The starting design was a 67-residue minibinder that rested its first and third helices against a glutaredoxin-like protein from an unclassified Coemansia. All structures described here were computed, and every statement about binding is a prediction drawn from a modelled interface, with no measurement behind it.

Target sequence: MVAKRGAQRLMLTMFTHNRCQLCVHAKEALEHVRQQIPFDIKEVDIRKPGNEAWFEEYKHDVPVIHVNDEFLLWHRVDVAETVAKLQKIQESGSGQQSSAGPGDTRE

Starting binder sequence: QSPPRRIMERIRREHADEVAADLRGYGFSDAEIAAILADDASDEVYDRFQEPLAAIYDRYSARVLSR

Predicted complex (target, then binder):
């Protein structure tokens, strides 16, 4: 485990599914966010077998975006607002990784 | 609970009548509204009406988050 102070790489997780038009718009907005503040991102398809706990948690609310395994925002990505939120997170040094699934973490 | 679940529970508790009125404005039936407020609507309802539902929920989520 690496002790870090301050800025750590931002890891985003976008929870999506195959019929999510808002998710398409959110991905486009996140590309613009990424031009201003670097981050890594992975997508979790909540309707994929094995993700049933995430499906139960977020099936009505996608897109849901986590940063470093904590909830960041849902539904729509405002580019300027999201950049500001990510900058604050990076400055606060809240980059500790945690498990990602609802079955692993109930909050 | 995740923040989305907590937000939705508060919206249903604190703004049910307002959400119902907004849903009627989008043309939802009384049966659909009742199912949505009970978190018991079909996935088809949520998938087909994702954008208006999100707009309604976003209006009220800002209020519950700001207190």
């Amino acid at each position: 485990m690496v002790a870090k102070r301050g800025a750590q790489r931002l890891m985003l997780t976008m929870f999506t599914h195959n019929r999510c038009q808002l998710c398409v718009h959110a991905k486009e907005a996140l590309e613009h966010v990424r031009q201003q503040i670097p981050f890594d991102i992975k997508e979790v398809d909540i309707r994929k077998p094995g993700n049933e706990a995430w499906f139960e948690e977020y099936k009505h609310d996608v897109p849901v975006i986590h940063v470093n395994d904590e909830f960041l925002l849902w539904h729509r990505v405002d580019v300027a607002e999201t950049v500001a939120k990510l900058q604050k997170i990076q400055e606060s040094g809240s980059g500790q990784q945690s498990s990602a699934g609802p079955g692993d973490t109930r909050e | 609970q995740s923040p989305p679940r907590r937000i939705m529970e508060r919206i249903r508790r604190e703004h049910a009548d307002e959400v119902a009125a907004d849903l009627r404005g989008y043309g939802f039936s009384d049966a659909e509204i009742a199912a949505i407020l009970a978190d018991d609507a079909s996935d088809e309802v949520y998938d087909r009406f994702q954008e208006p539902l999100a707009a309604i929920y976003d209006r009220y989520s800002a209020r519950v988050l700001s207190r």

Near the binder's N-terminus, S2 hydrogen-bonded to target E57, while P3, P4, I7 and M8 of helix 1 together covered the strand residues F71 and W74. Binder D39 and Y46 met target H60. Along helix 3, D47 paired with target R47, Q50 reached the target backbone at Q21, L22 and V62, and D58 lay against target H75 and R76. Each variant was built on the best design so far, the incumbent, and compared with it.

The first variant, D58L, replaced the helix 3 aspartate that packed against and hydrogen-bonded to target H75 and formed a salt bridge with R76. Computed binding fell sharply, and no reliable pose emerged. Leucine is close to aspartate in size but can make neither polar interaction, which may explain the loss.

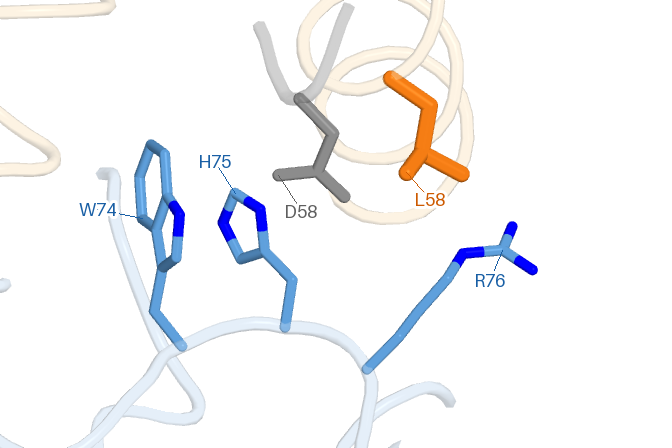
D58L beside target W74, H75 and R76, with the old side chain in gray, the new one in orange and target residues in blue. The close-ups each come from a single predicted structure, whose polar contacts are dashed; the text goes by what most predictions agree on, which may be fewer bonds.

D58M exchanged the same partner of H75 and R76 for a flexible methionine. This variant scored far below the incumbent and could not be placed with confidence. Flexibility apparently did not make up for the missing carboxylate.

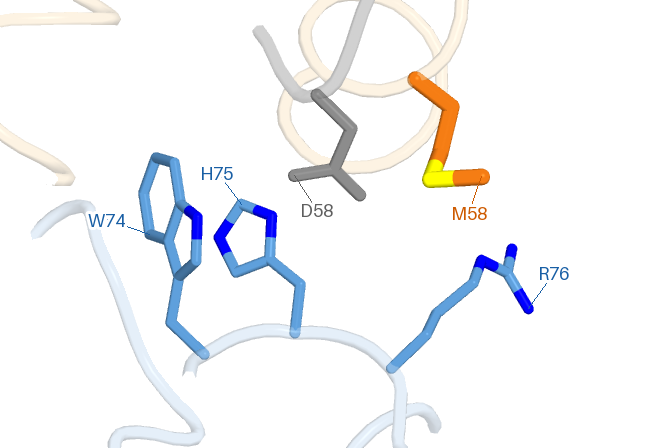
D58M with target W74, H75 and R76.

I7H and D47W came together, altering a helix 1 residue that packed on target W74 and a helix 3 residue that touched target R19 and paired with R47. The modelled interaction weakened and the pose became uncertain. A more polar neighbour for W74 or a bulky ring beside the arginines could each have been responsible.

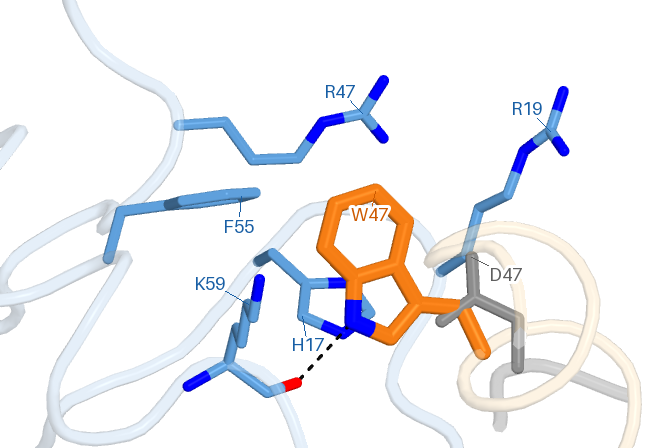
D47W among target H17, R19, R47, F55 and K59.

Y46F removed the hydroxyl from the binder tyrosine lying against target H60. Computed binding was essentially unchanged, and the starting design stayed in place. Phenylalanine kept the contact, suggesting that the ring was the useful part.

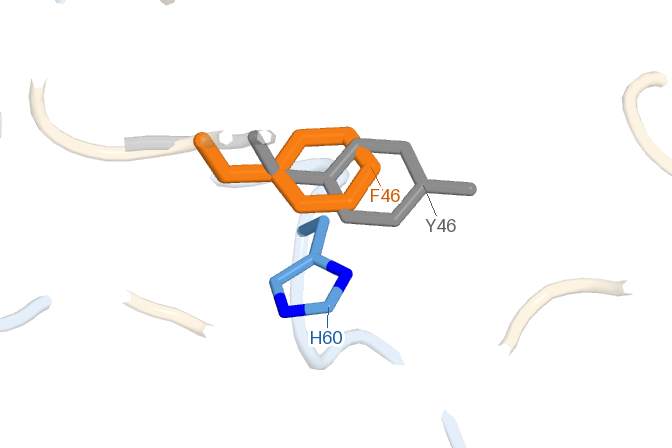
Y46F next to target H60.

D58H put a histidine where the binder's aspartate had engaged H75 and R76. It scored below the incumbent, without a dependable pose. Histidine can hydrogen-bond, but it is larger and offers the arginine no negative charge.

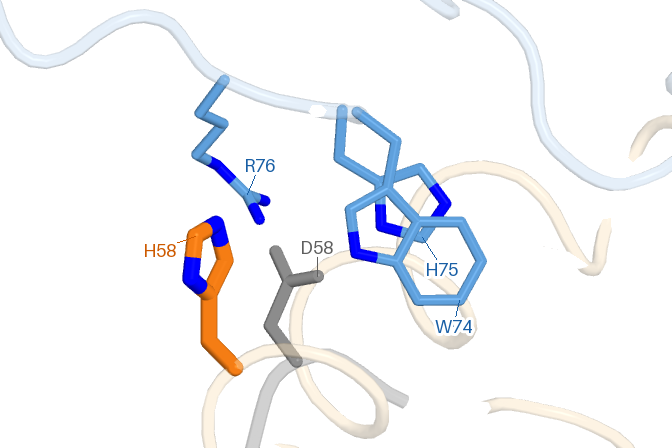
D58H, laid onto the earlier design's pose, near target W74, H75 and R76.

With D58V, that contact to H75 and R76 passed to a small, branched side chain. The modelled interaction became much weaker, and its geometry was unresolved. Nonpolar residues of three different shapes had now fared alike, pointing to the loss of aspartate's chemistry as the common cause.

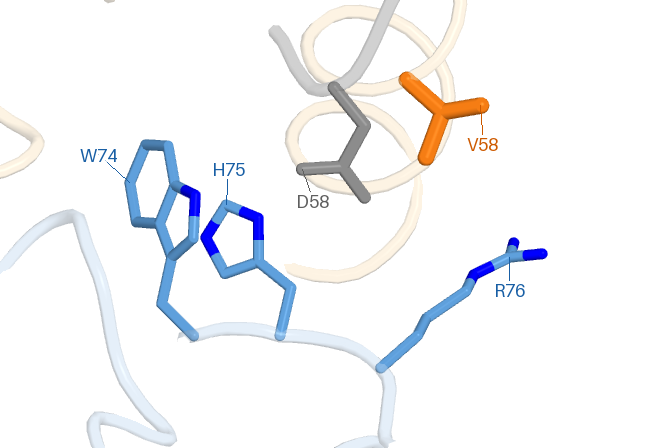
D58V alongside target W74, H75 and R76.

D47N and E51K were then combined in helix 3, where D47 had contacted target R19 and R47, and E51 had packed on target L22. Computed binding dropped steeply, leaving no trustworthy pose. Removing two negative charges and adding a positive one near an arginine-bearing surface may have been costly, though the two effects could not be separated.

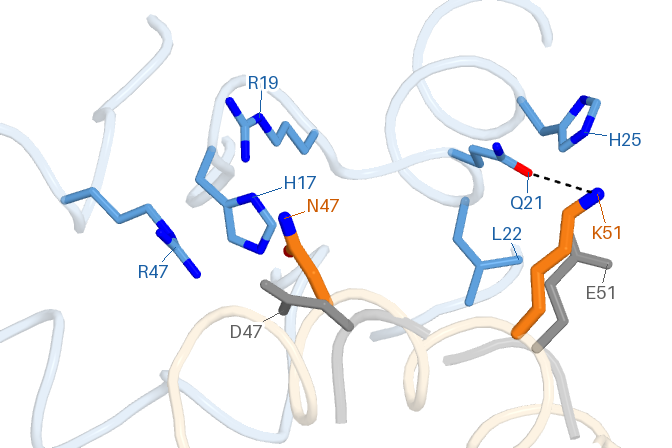
D47N and E51K with target H17, R19, Q21, L22, H25 and R47.

S2A trimmed the binder serine that touched target E57 and Y58 and hydrogen-bonded to E57 through both side chain and backbone. The variant scored below the incumbent, and its placement was doubtful. Alanine lacks only the hydroxyl, so that group probably helped to secure the N-terminus.

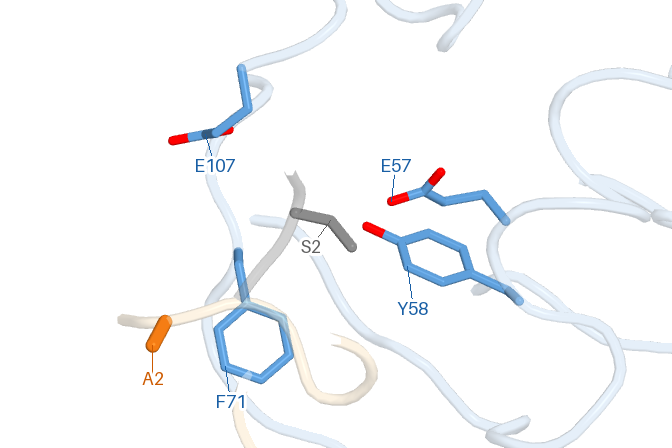
S2A, laid onto the earlier design's pose, with target E57, Y58, F71 and E107.

M8K changed a helix 1 methionine that packed against target W74. Computed binding rose greatly, and this variant became the incumbent. The lysine kept the W74 contact and also reached target D61, forming a salt bridge. Its hydrocarbon stem could evidently stand in for methionine while its amine met a nearby acid, a gain that seemed to outweigh the lost packing of binder R5 on E57 and binder D47 on R19.

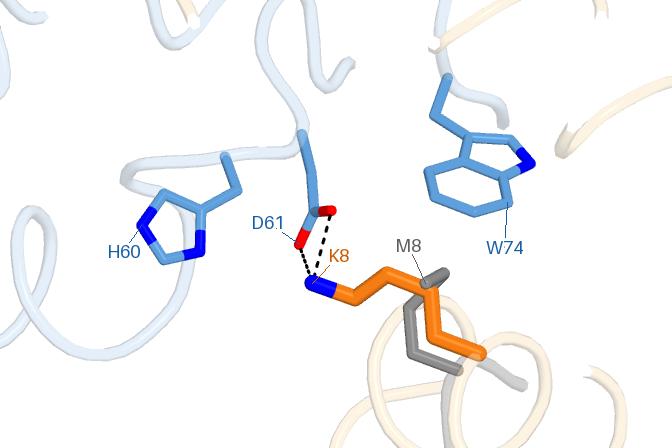
M8K beside target H60, D61 and W74.

E44D shortened an acidic residue in helix 3 that had no consistent contact with the target. It scored level with the incumbent and was not kept. The aspartate found no partner either, as might be expected of so conservative a change.

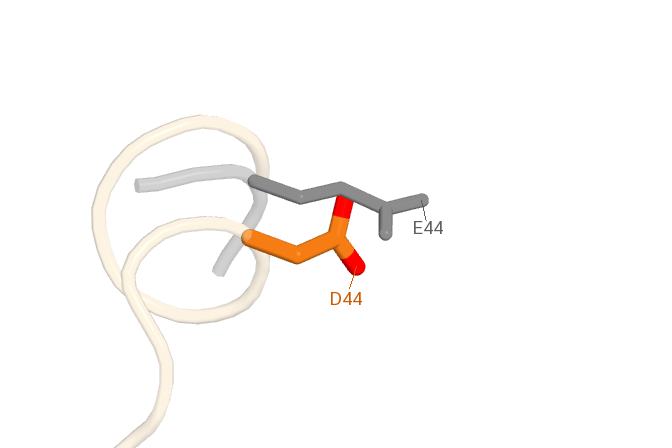
E44D, with no target residue close enough to be drawn.

P3F and D47V jointly replaced the proline packing on target F71 and the aspartate paired with target R47. The modelled interaction grew stronger, and both mutations were carried forward. F3 packed on F71, whereas V47 gave up the salt bridge and only grazed target R19. Aromatic packing may have helped, as may relief from the cost of partly burying a charge, but neither mutation was tested alone.

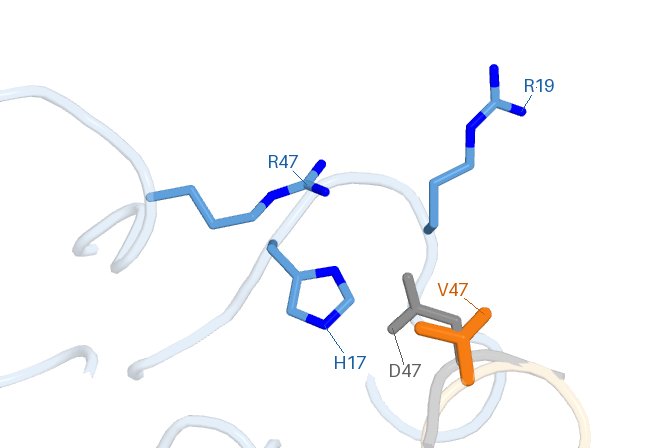
D47V near target H17, R19 and R47.

F3H next substituted histidine for the new phenylalanine against target F71. Computed binding held steady, and F3 was retained. H3 merely brushed target Y58 and F71, binder S2 lost its backbone hydrogen bond to E57, and binder Q50 gained contact with C20. Close packing of a phenyl ring here therefore seemed dispensable.

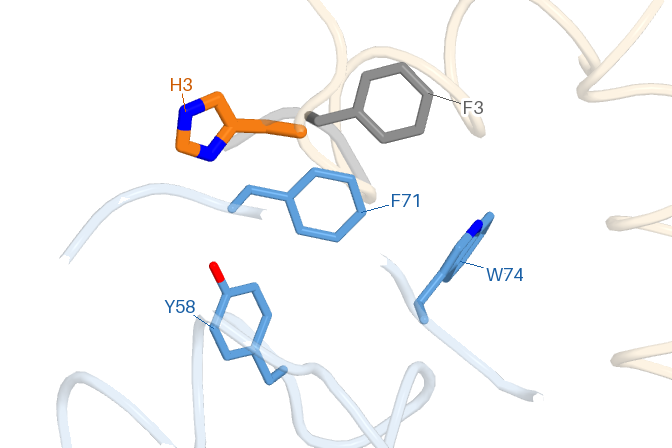
F3H with target Y58, F71 and W74.

E51K, now on its own, reversed the charge of a binder glutamate that in this incumbent formed a salt bridge with target R76. Computed binding went up, and the variant took over as incumbent. K51 packed on target L22, perhaps using its long stem to cover the leucine, although the contacts do not show why this was worth more than the salt bridge. The earlier pairing with D47N, in a different background, had thus been a poor guide to this mutation.

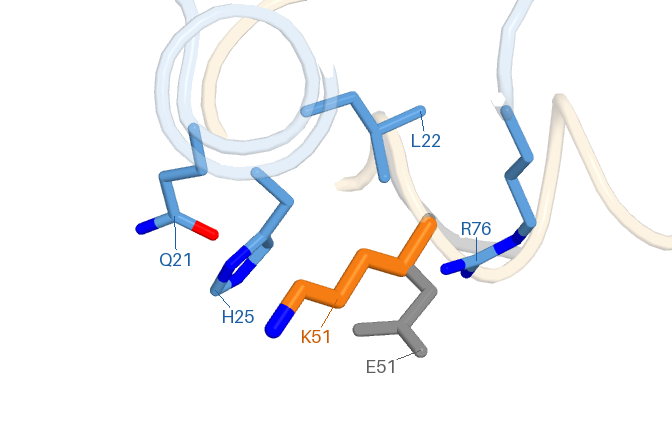
E51K among target Q21, L22, H25 and R76.

S2L introduced a leucine in place of the serine held against target E57 and Y58. The modelled interaction weakened severely. L2 made no lasting contact with the target, which, taken with the alanine result, suggested a need for a small hydrogen-bonding side chain.

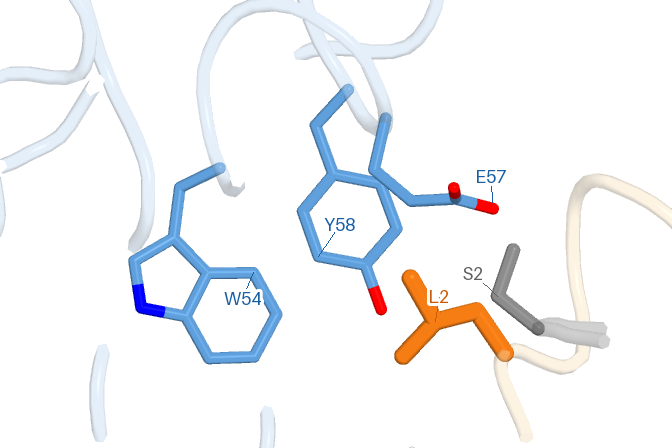
S2L near target W54, E57 and Y58.

R10Y altered a helix 1 arginine with no persistent target contact. It scored far below the incumbent. The tyrosine was equally detached, so the contacts left this result unexplained.

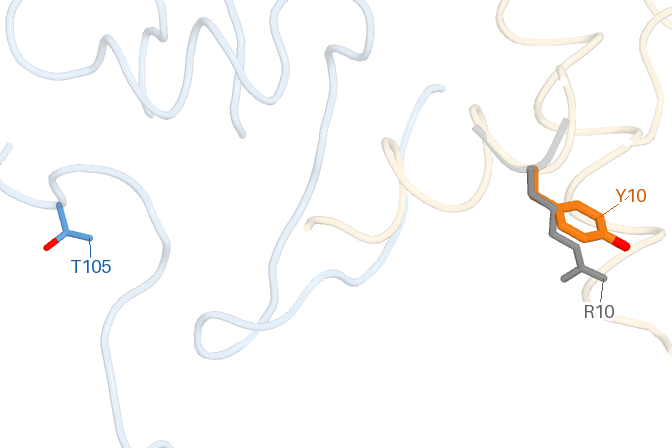
R10Y with target T105.

Q50Y replaced the binder glutamine that packed on target C20 and L22 and hydrogen-bonded to the backbone of Q21, L22 and V62. Computed binding went down by a wide margin. Tyrosine kept the L22 packing but bonded only to V62; elsewhere, binder D43 gained a hydrogen bond to H60 and binder P4 lost contact with D61. A rigid ring with a single hydroxyl probably could not reproduce the amide's bridging of separate backbone segments.

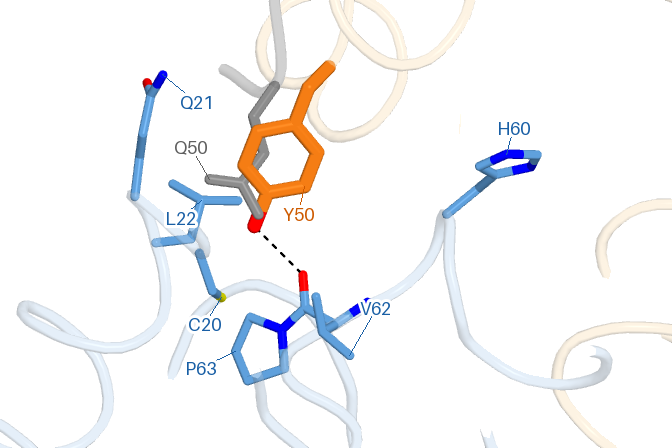
Q50Y among target C20, Q21, L22, H60, V62 and P63.

R10Q placed a glutamine at the helix 1 position where arginine had stood clear of the target. The modelled interaction was about as strong as before, and R10 remained. Glutamine likewise made no steady contact. The positive charge thus appeared unnecessary, and the tyrosine result may have reflected its bulky ring.

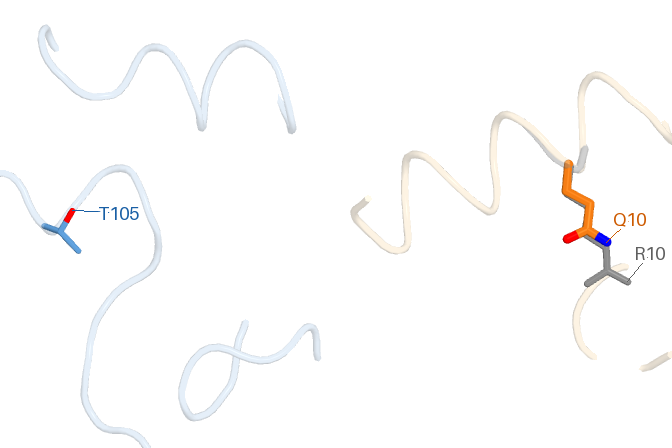
R10Q with target T105.

D58H was tried again in the current incumbent, whose aspartate packed on and hydrogen-bonded to target H75 but no longer paired with R76. The variant scored far below it. Histidine preserved both kinds of H75 contact and added packing on W74, while binder Y57 also reached H75. The contacts did not account for the drop, though aspartate's charge or compactness may have mattered even without a salt bridge.

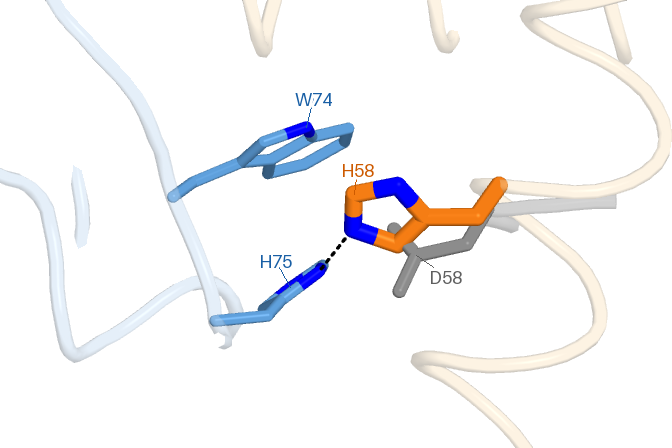
D58H beside target W74 and H75.

Q50I and Y57W together changed the binder glutamine bonded to the target backbone and a helix 3 tyrosine that packed on target W74. Computed binding declined steeply. I50 made only a glancing contact with target V62, while W57 packed on both W74 and H75. Binder K51 lost its contact with L22, and binder D43 gained a hydrogen bond to H60. Loss of the amide's hydrogen bonds was a plausible cause, given Q50Y, but the tryptophan's share was unknown.

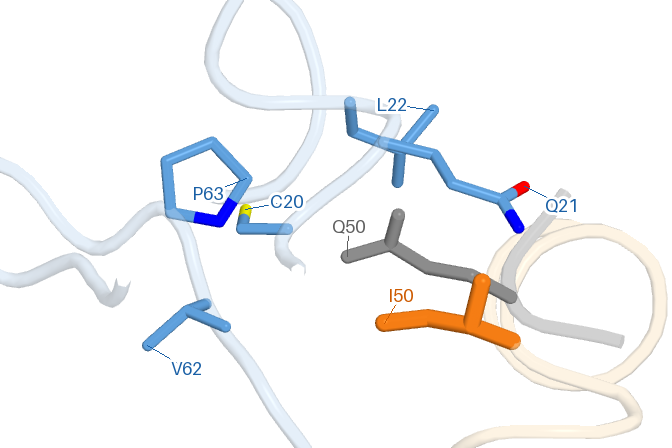
Q50I with target C20, Q21, L22, V62 and P63.

The best design overall carried P3F, M8K, D47V and E51K. It scored far above the starting design and had a confidently predicted interface, which included salt bridges from binder R5, D43 and E44 to target E57, R47 and R19, respectively.

Final binder sequence: QSFPRRIKERIRREHADEVAADLRGYGFSDAEIAAILADDASDEVYVRFQKPLAAIYDRYSARVLSR

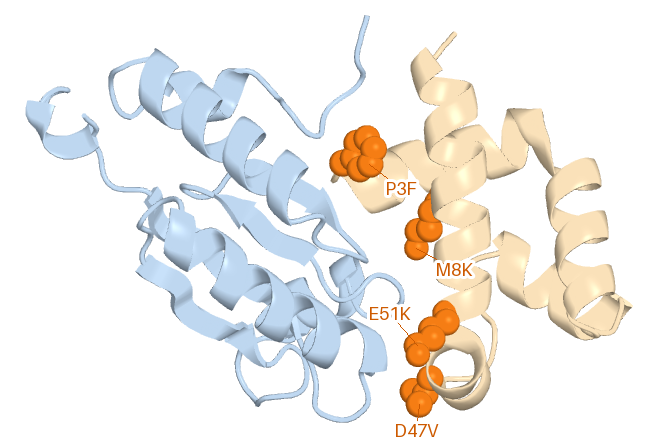
The final complex, with the target in pale blue, the binder in pale orange and the side chains that differ from the start as orange spheres.

Taken together, the predictions favored three polar anchors on the binder: serine at position 2 for target E57, glutamine at 50 for the backbone of Q21, L22 and V62, and aspartate at 58 for H75. Around these, they favored lysine at 8 to span target W74 and D61, lysine at 51 against L22, and an aromatic ring at 46 against H60, with binder P4, I7 and Y57 also covering W74. Phenylalanine at 3 and valine at 47 were favored as a pair, although histidine served about as well at 3. The changes to avoid, on these predictions, were nonpolar or aromatic replacements at the three anchors, even ones that added contacts, and tyrosine at position 10.